# An antibody Fv against a bacterial DUF551 protein

The surface this antibody covers on its target, a bacterial DUF551 domain-containing protein, is a set of strands and their connecting loops, with exposed backbone and hydrophobic patches lying among charged side chains. All structures and binding outcomes described here come from computation, not measurement.

Target sequence: MEWIKCISGQMPEDDERYKGKKVINVIATTNKGVVTKVQRIFNDYANIWYWGRICGGMRAWMPLPEPYKEKH

Starting heavy and light chains: VH: QVQLVQSGGGVVQPRRSLRLSCAASGFTFSDYHMHWVRQAPGKGLEWVAVIWDDGSNKYYADSVKGRFTVSRDNSKNTLYLQMNSLRAEDTSVYYCARPDDLGYDGLNLTYGMATWGQGTLVTVSS VL: QPVLTQPPSASGSPGQRVTISCSGSSSNIDENSVNWYQQLPGTAPKLLIYSNNKRLSGVPDRFSGSKSGTSASLAISGLQSEDEAVYYCAAFFPSLTLGDVFGGGTKLTVL

Predicted starting complex, target first:
Amino acid sequence: MEWIKCISGQMPEDDERYKGKKVINVIATTNKGVVTKVQRIFNDYANIWYWGRICGGMRAWMPLPEPYKEKH
Amino acid sequence: QVQLVQSGGGVVQPRRSLRLSCAASGFTFSDYHMHWVRQAPGKGLEWVAVIWDDGSNKYYADSVKGRFTVSRDNSKNTLYLQMNSLRAEDTSVYYCARPDDLGYDGLNLTYGMATWGQGTLVTVSS
Amino acid sequence: QPVLTQPPSASGSPGQRVTISCSGSSSNIDENSVNWYQQLPGTAPKLLIYSNNKRLSGVPDRFSGSKSGTSASLAISGLQSEDEAVYYCAAFFPSLTLGDVFGGGTKLTVL
């Protein structure tokens, strides 16, 4: 797993795996160094993408891992 | 100690301008988005504006769009509200507020406006 | 634009329990966390309850919050004269707003 820096062109909405989504669930590191699950959200009111954490920005993100699966 | 100390209010005539200030201390100001919330006399709370932690984005309630500008100077730890073309209905106590991360609910951070300035009265009257 | 509806007033005697409601449409409150603020006369709002039912540090345990369906409630037990204030519910609707939506406020009178 590798962190993707939050810069223009590298946000979750720019990633092909999330094409067509308006709400994207990822893991991100906050600007205070805290790792959390967070949404990347298209806001219809402001016509923008933003982080569902409204306290401050994010430094980096990565895709959620696949769920653990038991062997059959 | 985390503080928001406000200044710049007063009595002004309609169609004039006023700038409110909100000085932050006790925390890293540039880590936080900041909000303005107002309250008309005897009325409820109304959200006014938000500015991103780095100043990159600004959004406004419809009631103030085109007349108010939120800004910040992170080197001075200060949030501003420039209020132009003031109307009688803009008469309010204006609060600056900081959204806070308040802990976890599972893996998700939770939030609320736990830090408020003391409020600044703006009266718009002839 | 989302709307949160509160009764304009509530009252109780010292020692009693009072409940203040906050209603939205099924799409407004059901999926979104509700916060509660206390505003004492002449002061800034104070956050009491966040994430529906969590008390901010320093808030007495006689304040409690709940949410069920399209309705949220603030309950105050062991009512005291210093609880006389206006109480606001608030919610953030991430797809629809970039700021909190506040209820109209409930003025609590302690008899």
């Amino acid at each position: 797993m590798e962190w993707i820096k939050c810069i223009s062109g590298q946000m979750p909405e720019d990633d092909e795996r999330y094409k067509g989504k308006k709400v994207i669930n990822v893991i991100a590191t906050t600007n205070k160094g805290v790792v959390t699950k967070v949404q990347r959200i298209f806001n219809d009111y402001a016509n923008i993408w933003y982080w569902g954490r409204i306290c401050g920005g994010m430094r980096a993100w990565m895709p959620l891992p696949e769920p653990y699966k038991e062997k059959h | 100690q985390v503080q928001l100390v406000q200044s710049g209010g007063g009595v002004v005539q309609p169609r004039r301008s006023l700038r409110l200030s909100c000085a932050a201390s006790g925390f890293t100001f540039s880590d936080y988005h900041m909000h303005w919330v107002r309250q008309a006399p005897g009325k409820g709370l109304e959200w006014v504006a938000v500015i991103w932690d780095d100043g990159s984005n600004k959004y406004y309630a419809d009631s103030v769009k085109g007349r108010f500008t939120v800004s910040r100077d992170n080197s001075k730890n200060t949030l501003y509200l420039q209020m132009n073309s003031l109307r009688a209905e803009d008469t309010s106590v204006y609060y600056c507020a900081r959204p806070d991360d308040l802990g976890y609910d599972g893996l998700n951070l939770t939030y609320g406006m736990a830090t408020w300035g003391q409020g600044t009265l703006v009266t718009v009257s002839s | 634009q989302p709307v949160l509806t509160q009764p304009p007033s509530a009252s109780g005697s010292p020692g009693q329990r009072v409940t203040i409601s906050c209603s939205g449409s099924s799409s407004n409150i059901d999926e979104n966390s509700v916060n509660w603020y206390q505003q004492l006369p002449g002061t800034a709002p104070k956050l009491l309850i966040y994430s529906n039912n969590k008390r901010l540090s320093g808030v007495p345990d006689r304040f409690s919050g709940s949410k069920s369906g399209t309705s949220a409630s603030l309950a105050i037990s062991g009512l005291q004269s210093e609880d006389e204030a206006v109480y606001y519910c608030a919610a953030f609707f991430p797809s629809l707003t970039l700021g909190d939506v506040f209820g109209g406020g409930t003025k609590l009178t302690v008899l």

Numbering runs sequentially along each chain rather than following an antibody scheme. At the start, heavy-chain CDR3 lies along target residues Val34 to Lys37 and against the Arg53–Cys55 loop. Heavy-chain CDR1 and CDR2 reach target Asn31, Lys32 and Tyr50, while light-chain CDR3 covers Ile41, Asn43 and Tyr50. Each candidate is built from, and compared with, the best design so far, called the parent.

## The two CDR3 loops

The first candidate, heavy-chain Y104W+N108R with light-chain T97G, underperforms in silico. Heavy-chain Tyr104 packs on target Val34 and Thr36 and hydrogen-bonds to the Val35 backbone, whereas tryptophan keeps only the Thr36 contact. The new arginine puts positive charge beside target Lys37, and the glycine loses a backbone hydrogen bond to target Asn43. Heavy-chain Leu107 also loses its backbone bonds to the strand. Any of these could contribute, and the starting design remains the parent.

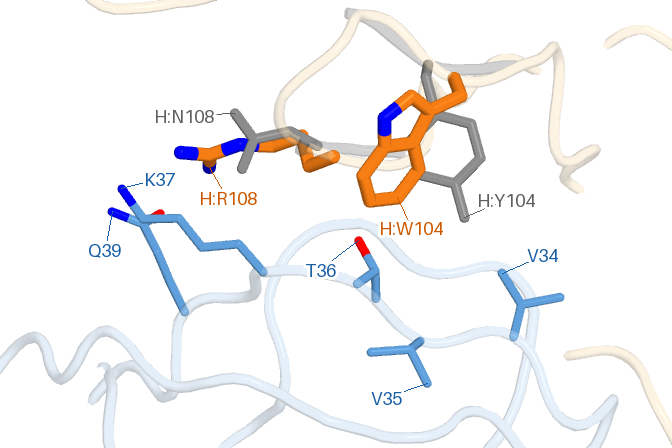
Heavy-chain Y104W+N108R near target Val34 to Lys37 and Gln39, with old side chains gray, new ones orange and target residues blue. Here and below, any dashes link polar atoms that lie close in one sampled model; the text follows the consensus of the predictions, so the two can differ.

With light-chain S95R, predicted affinity rises. The serine only grazes the target, but arginine packs on target Lys22 and Ile41, hydrogen-bonds to the Phe42 backbone, and meets Asp44 through both a salt bridge and a backbone-to-backbone bond. Light-chain Asp100 also gains a salt bridge to target Arg53. Together these appear to outweigh the like charge of nearby Lys22, and the replacement is carried forward.

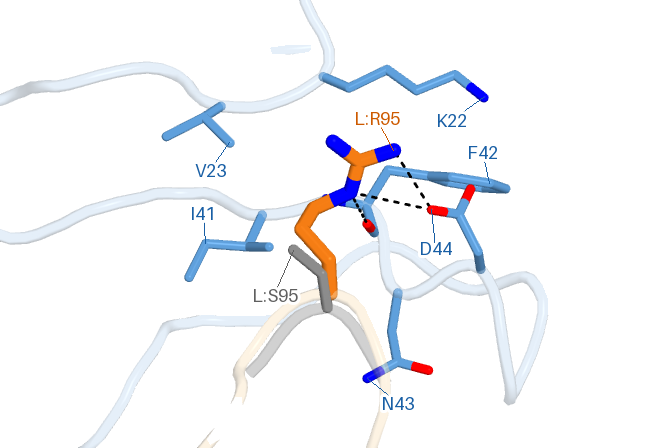
Light-chain S95R beside target Lys22, Val23 and Ile41 to Asp44.

Heavy-chain P99L ranks far lower and is dropped. The proline rests on target Cys55, but the leucine variant cannot be placed on the target with confidence, so there are no new contacts to interpret. Proline restricts backbone motion, and releasing it may unsettle CDR3 in this parent, though that is conjecture.

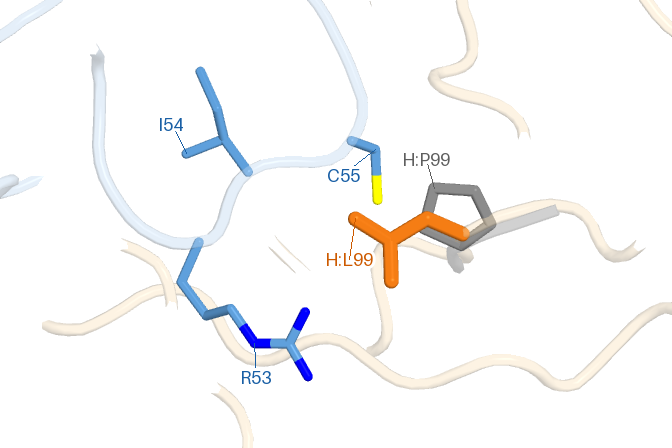
Heavy-chain P99L laid onto the earlier pose, near target Arg53, Ile54 and Cys55.

## Heavy-chain CDR1 and its neighbors

The calculation favors heavy-chain Y32P. The tyrosine hydrogen-bonds to target Lys32 and packs on Lys32 and Cys55, while proline merely brushes Cys55 and Gly56, so direct contacts do not explain the gain. The neighbors may: heavy-chain Asp31 now packs on target Asn31, and heavy-chain His33 and His35 engage target Ile54 through packing and a bond to its backbone, respectively. A smaller, more rigid residue perhaps lets the loop seat better. This candidate becomes the parent.

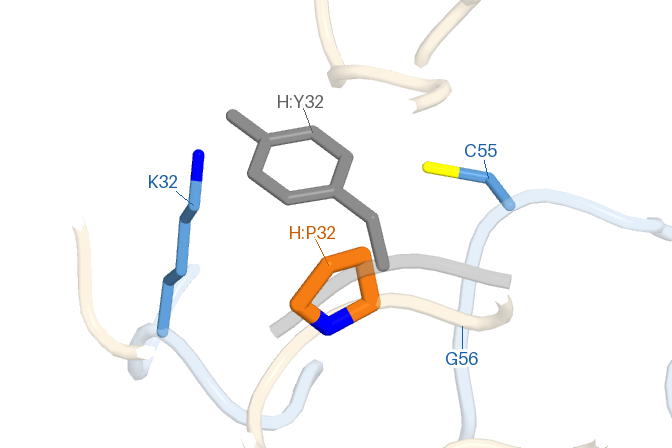
Heavy-chain Y32P near target Lys32, Cys55 and Gly56.

Predicted affinity falls steeply with heavy-chain D31S+D53T+Y111F. The serine trades contacts with target Asn31 for a hydrogen bond to Lys32. The threonine loses the aspartate's bonds to target Asn31 and the Gly57 backbone, and the phenylalanine keeps only Ile54 from the tyrosine's Arg53–Cys55 patch. The pose shifts, and heavy-chain His33 and His35 lose their bonds to that loop's backbone. The combination, which seems to loosen the hold on the loop, is discarded.

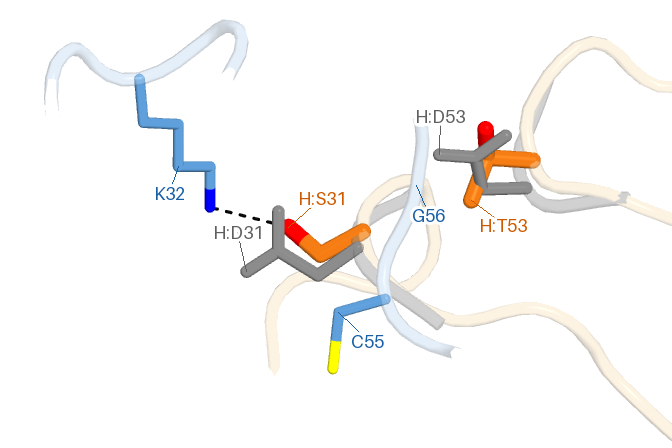
Heavy-chain D31S+D53T near target Lys32, Cys55 and Gly56, with the old binder laid onto the new pose.

Heavy-chain D31L on its own ranks level with the parent. Leucine keeps the packing on target Asn31 and the hydrogen bond to it, which comes from the binder's backbone and so needs no particular side chain. Added packing on target Lys32 may offset the loss of a salt bridge from heavy-chain Asp100 to that lysine. The aspartate stays.

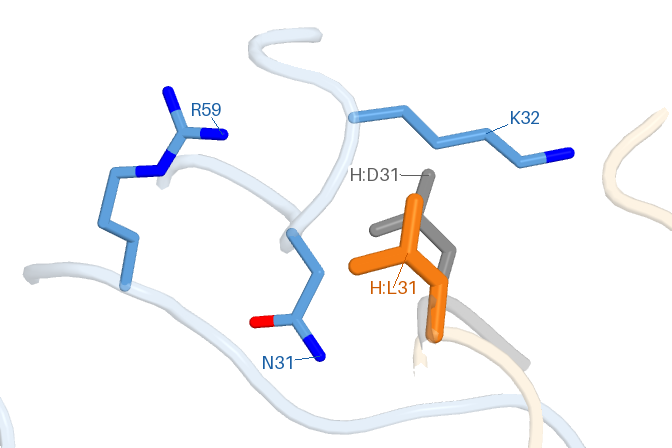
Heavy-chain D31L beside target Asn31, Lys32 and Arg59.

## Heavy-chain CDR3, the Val34–Lys37 strand and the Arg53 loop

Heavy-chain Y104L+L107S+L109F is strongly disfavored by the calculation. In the parent, these positions hydrogen-bond to target Val35, Thr36 and Lys37, largely through backbone atoms, while the two leucines pack on the same strand. All those hydrogen bonds disappear. The new leucine packs on target Lys37, the serine makes only glancing contact, and the phenylalanine moves to Gly52, Arg53 and Ile54. The strand pairing appears to have come undone, and the parent stands.

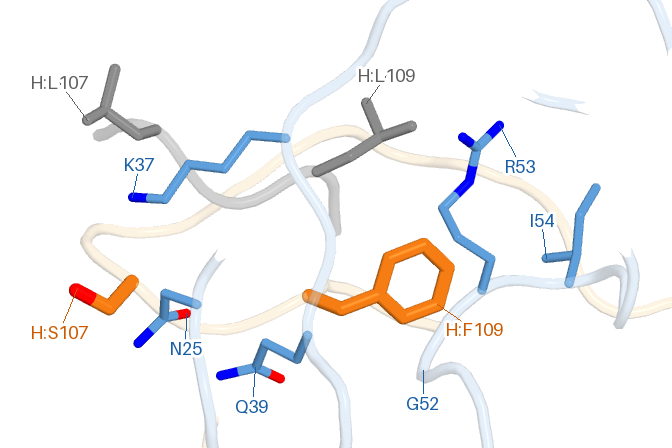
Heavy-chain L107S+L109F with target Asn25, Lys37, Gln39 and Gly52 to Ile54, the old binder laid onto the new pose.

The single replacement heavy-chain L109P ranks lower. Leucine packs on target Val34 and Thr36 and bonds to Thr36 through its backbone, whereas proline sits against Gln39 in a shifted pose. Proline has neither leucine's reach nor a backbone NH, so it plausibly suits strand pairing poorly. The leucine is retained.

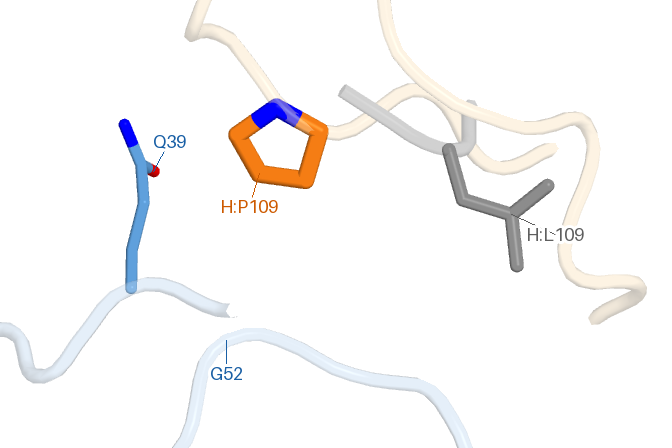
Heavy-chain L109P near target Gln39 and Gly52, with the old binder laid onto the new pose.

Combining heavy-chain R98S+Y104N with light-chain F92L gives a candidate that underperforms badly in silico. The serine removes a positive charge near target Lys32, which ought to help, but makes no lasting contact. The asparagine loses the tyrosine's bond to the target Val35 backbone. The light-chain phenylalanine spans target Tyr50, Arg53 and Ile54, while leucine reaches only Ile54. Losing two aromatic rings probably outweighs any electrostatic relief, and nothing is carried forward.

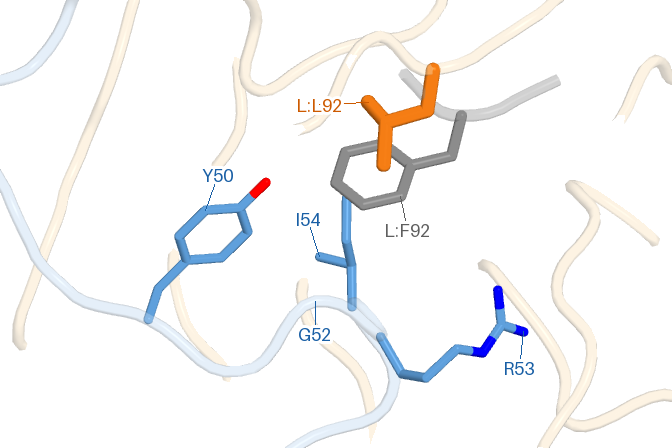
Light-chain F92L beside target Tyr50, Gly52, Arg53 and Ile54.

Heavy-chain Y111F, now alone, leaves predicted affinity essentially unchanged. Phenylalanine packs on target Arg53, Ile54 and Cys55 just as tyrosine does. The hydroxyl therefore looks dispensable, and this replacement alone does not account for the earlier triple's steep fall. The parent keeps its tyrosine.

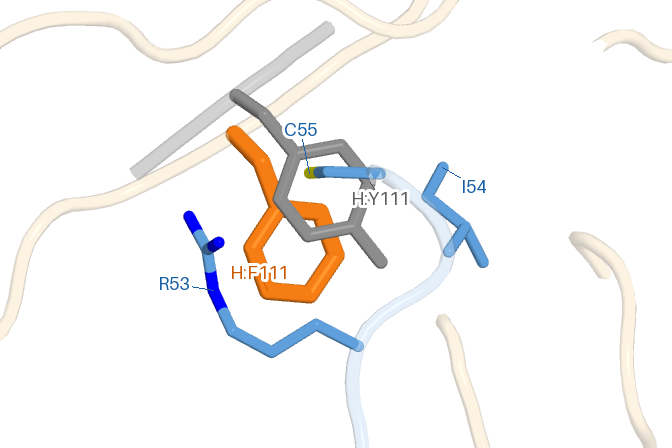
Heavy-chain Y111F against target Arg53, Ile54 and Cys55.

For heavy-chain P99Y, predicted affinity falls. Proline packs on target Ile54 and Cys55, but tyrosine touches only Ile54. Heavy-chain Asp31 loses target Asn31 as well, and heavy-chain Asp100 loses its salt bridge to Lys32. The large ring may fit poorly against this loop, and it is not adopted.

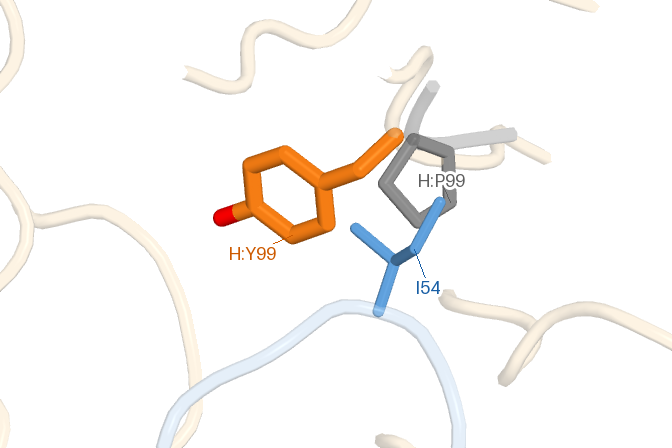
Heavy-chain P99Y near target Ile54, with the old binder laid onto the new pose.

Heavy-chain P99F+D101S+L109N underperforms the parent in silico. The phenylalanine packs on target Arg53 in place of Ile54 and Cys55, and the serine gives up a salt bridge to Arg53. The polar asparagine loses the leucine's packing on target Val34 and Thr36, along with the backbone bond. Both loop and strand seem less well held, though the causes cannot be separated. The parent is unchanged.

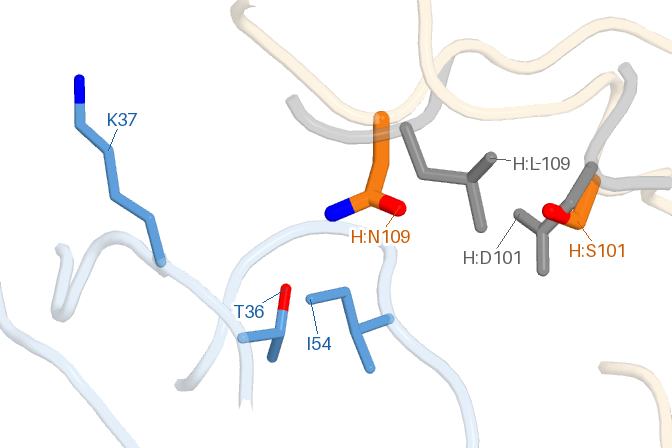
Heavy-chain D101S+L109N with target Thr36, Lys37 and Ile54, the old binder laid onto the new pose.

Heavy-chain D53E+P99L+G112D outperforms the parent in silico. The glutamate bonds to the target Gly56 backbone, replacing the aspartate's bonds to Asn31 and Gly57. The leucine packs on target Arg53 and Cys55, and the new aspartate forms a salt bridge with Arg53 where glycine made no stable contact. Heavy-chain Asp31 also pairs with target Lys32.

Added negative charge beside an arginine is an attractive explanation, but no candidate isolates it. P99L ranked far lower by itself in an earlier parent, so its effect apparently depends on its surroundings, perhaps including Y32P. All three replacements are carried forward.

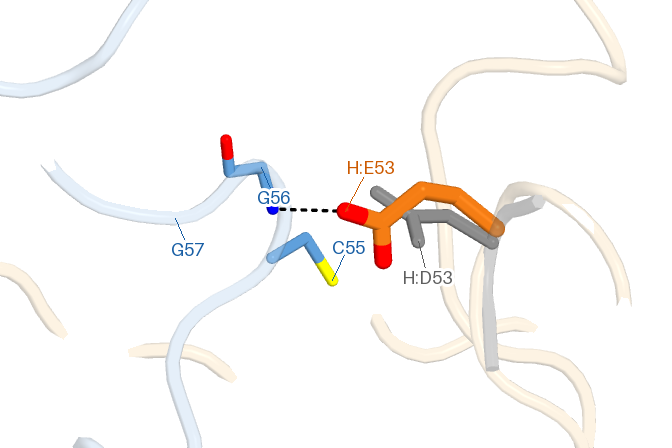
Heavy-chain D53E near target Cys55, Gly56 and Gly57, with the old binder laid onto the new pose.

## Light-chain CDR3

The calculation is indifferent to light-chain D100E. Both acids form a salt bridge with target Arg53, whose flexible side chain can presumably accommodate either length. The aspartate remains.

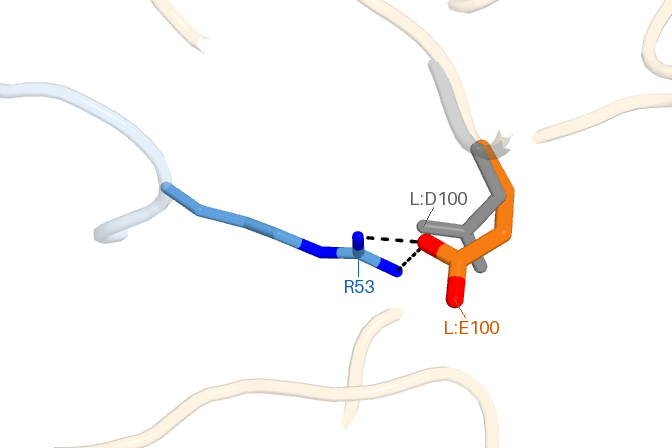
Light-chain D100E beside target Arg53.

Light-chain R95N ranks about the same as the parent. Asparagine gives up the packing on target Lys22, Val23 and Ile41, the bond to Phe42 and the salt bridge to Asp44. It keeps the backbone-to-backbone bond with Asp44, which the original serine lacked, and avoids the like charge near Lys22. That backbone bond may thus matter more than arginine's long reach, or the losses and the relief may cancel. The arginine stays.

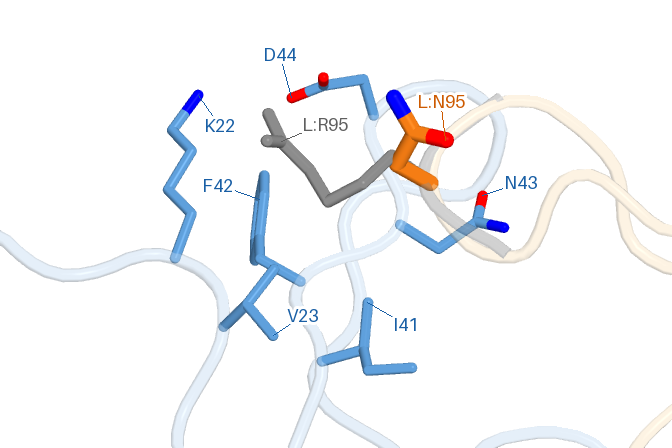
Light-chain R95N beside target Lys22, Val23 and Ile41 to Asp44.

## The whole interface

The best design carries heavy-chain Y32P+D53E+P99L+G112D and light-chain S95R. It ranks far higher than the start, and its interface is predicted with confidence.

Final heavy and light chains: VH: QVQLVQSGGGVVQPRRSLRLSCAASGFTFSDPHMHWVRQAPGKGLEWVAVIWEDGSNKYYADSVKGRFTVSRDNSKNTLYLQMNSLRAEDTSVYYCARLDDLGYDGLNLTYDMATWGQGTLVTVSS VL: QPVLTQPPSASGSPGQRVTISCSGSSSNIDENSVNWYQQLPGTAPKLLIYSNNKRLSGVPDRFSGSKSGTSASLAISGLQSEDEAVYYCAAFFPRLTLGDVFGGGTKLTVL

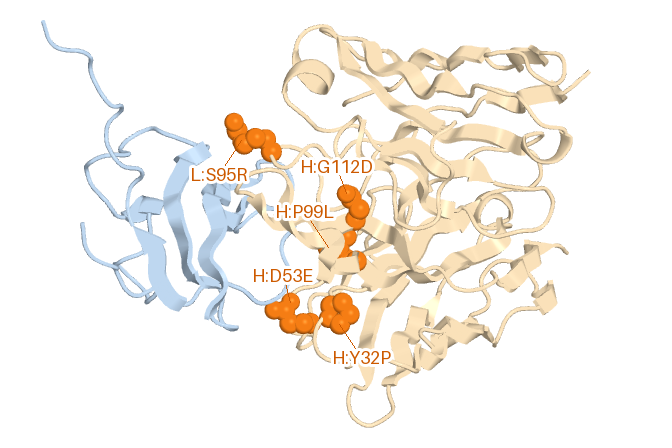
The final complex, with the target pale blue, the binder pale orange and side chains that differ from the start as orange spheres.

Along the target's Val34–Lys37 strand, the predictions favor keeping heavy-chain Tyr104, Leu107 and Leu109, which combine hydrophobic packing with backbone hydrogen bonds. Every candidate that alters them ranks lower, although only position 109 is tested alone.

At the target's Arg53–Cys55 loop, they favor packing surrounded by negative charge: an aromatic ring at heavy-chain 111, aspartate at heavy-chain 112 and either acid at light-chain 100. Heavy-chain 99 suits proline, or leucine in the company of the other final replacements. Nearby, proline is preferred to tyrosine at heavy-chain 32, while heavy-chain 31 tolerates leucine.

Around target Tyr50, the favored design keeps heavy-chain Trp52 and light-chain Phe92, Pro94 and Leu98. Arginine or asparagine serves at light-chain 95, each bonding to the target Asp44 backbone.

The predictions argue against proline at heavy-chain 109, large rings at heavy-chain 99 and, less certainly, positive charge next to target Lys37. More broadly, they disfavor combinations that strip hydrogen bonds from the target's exposed backbone.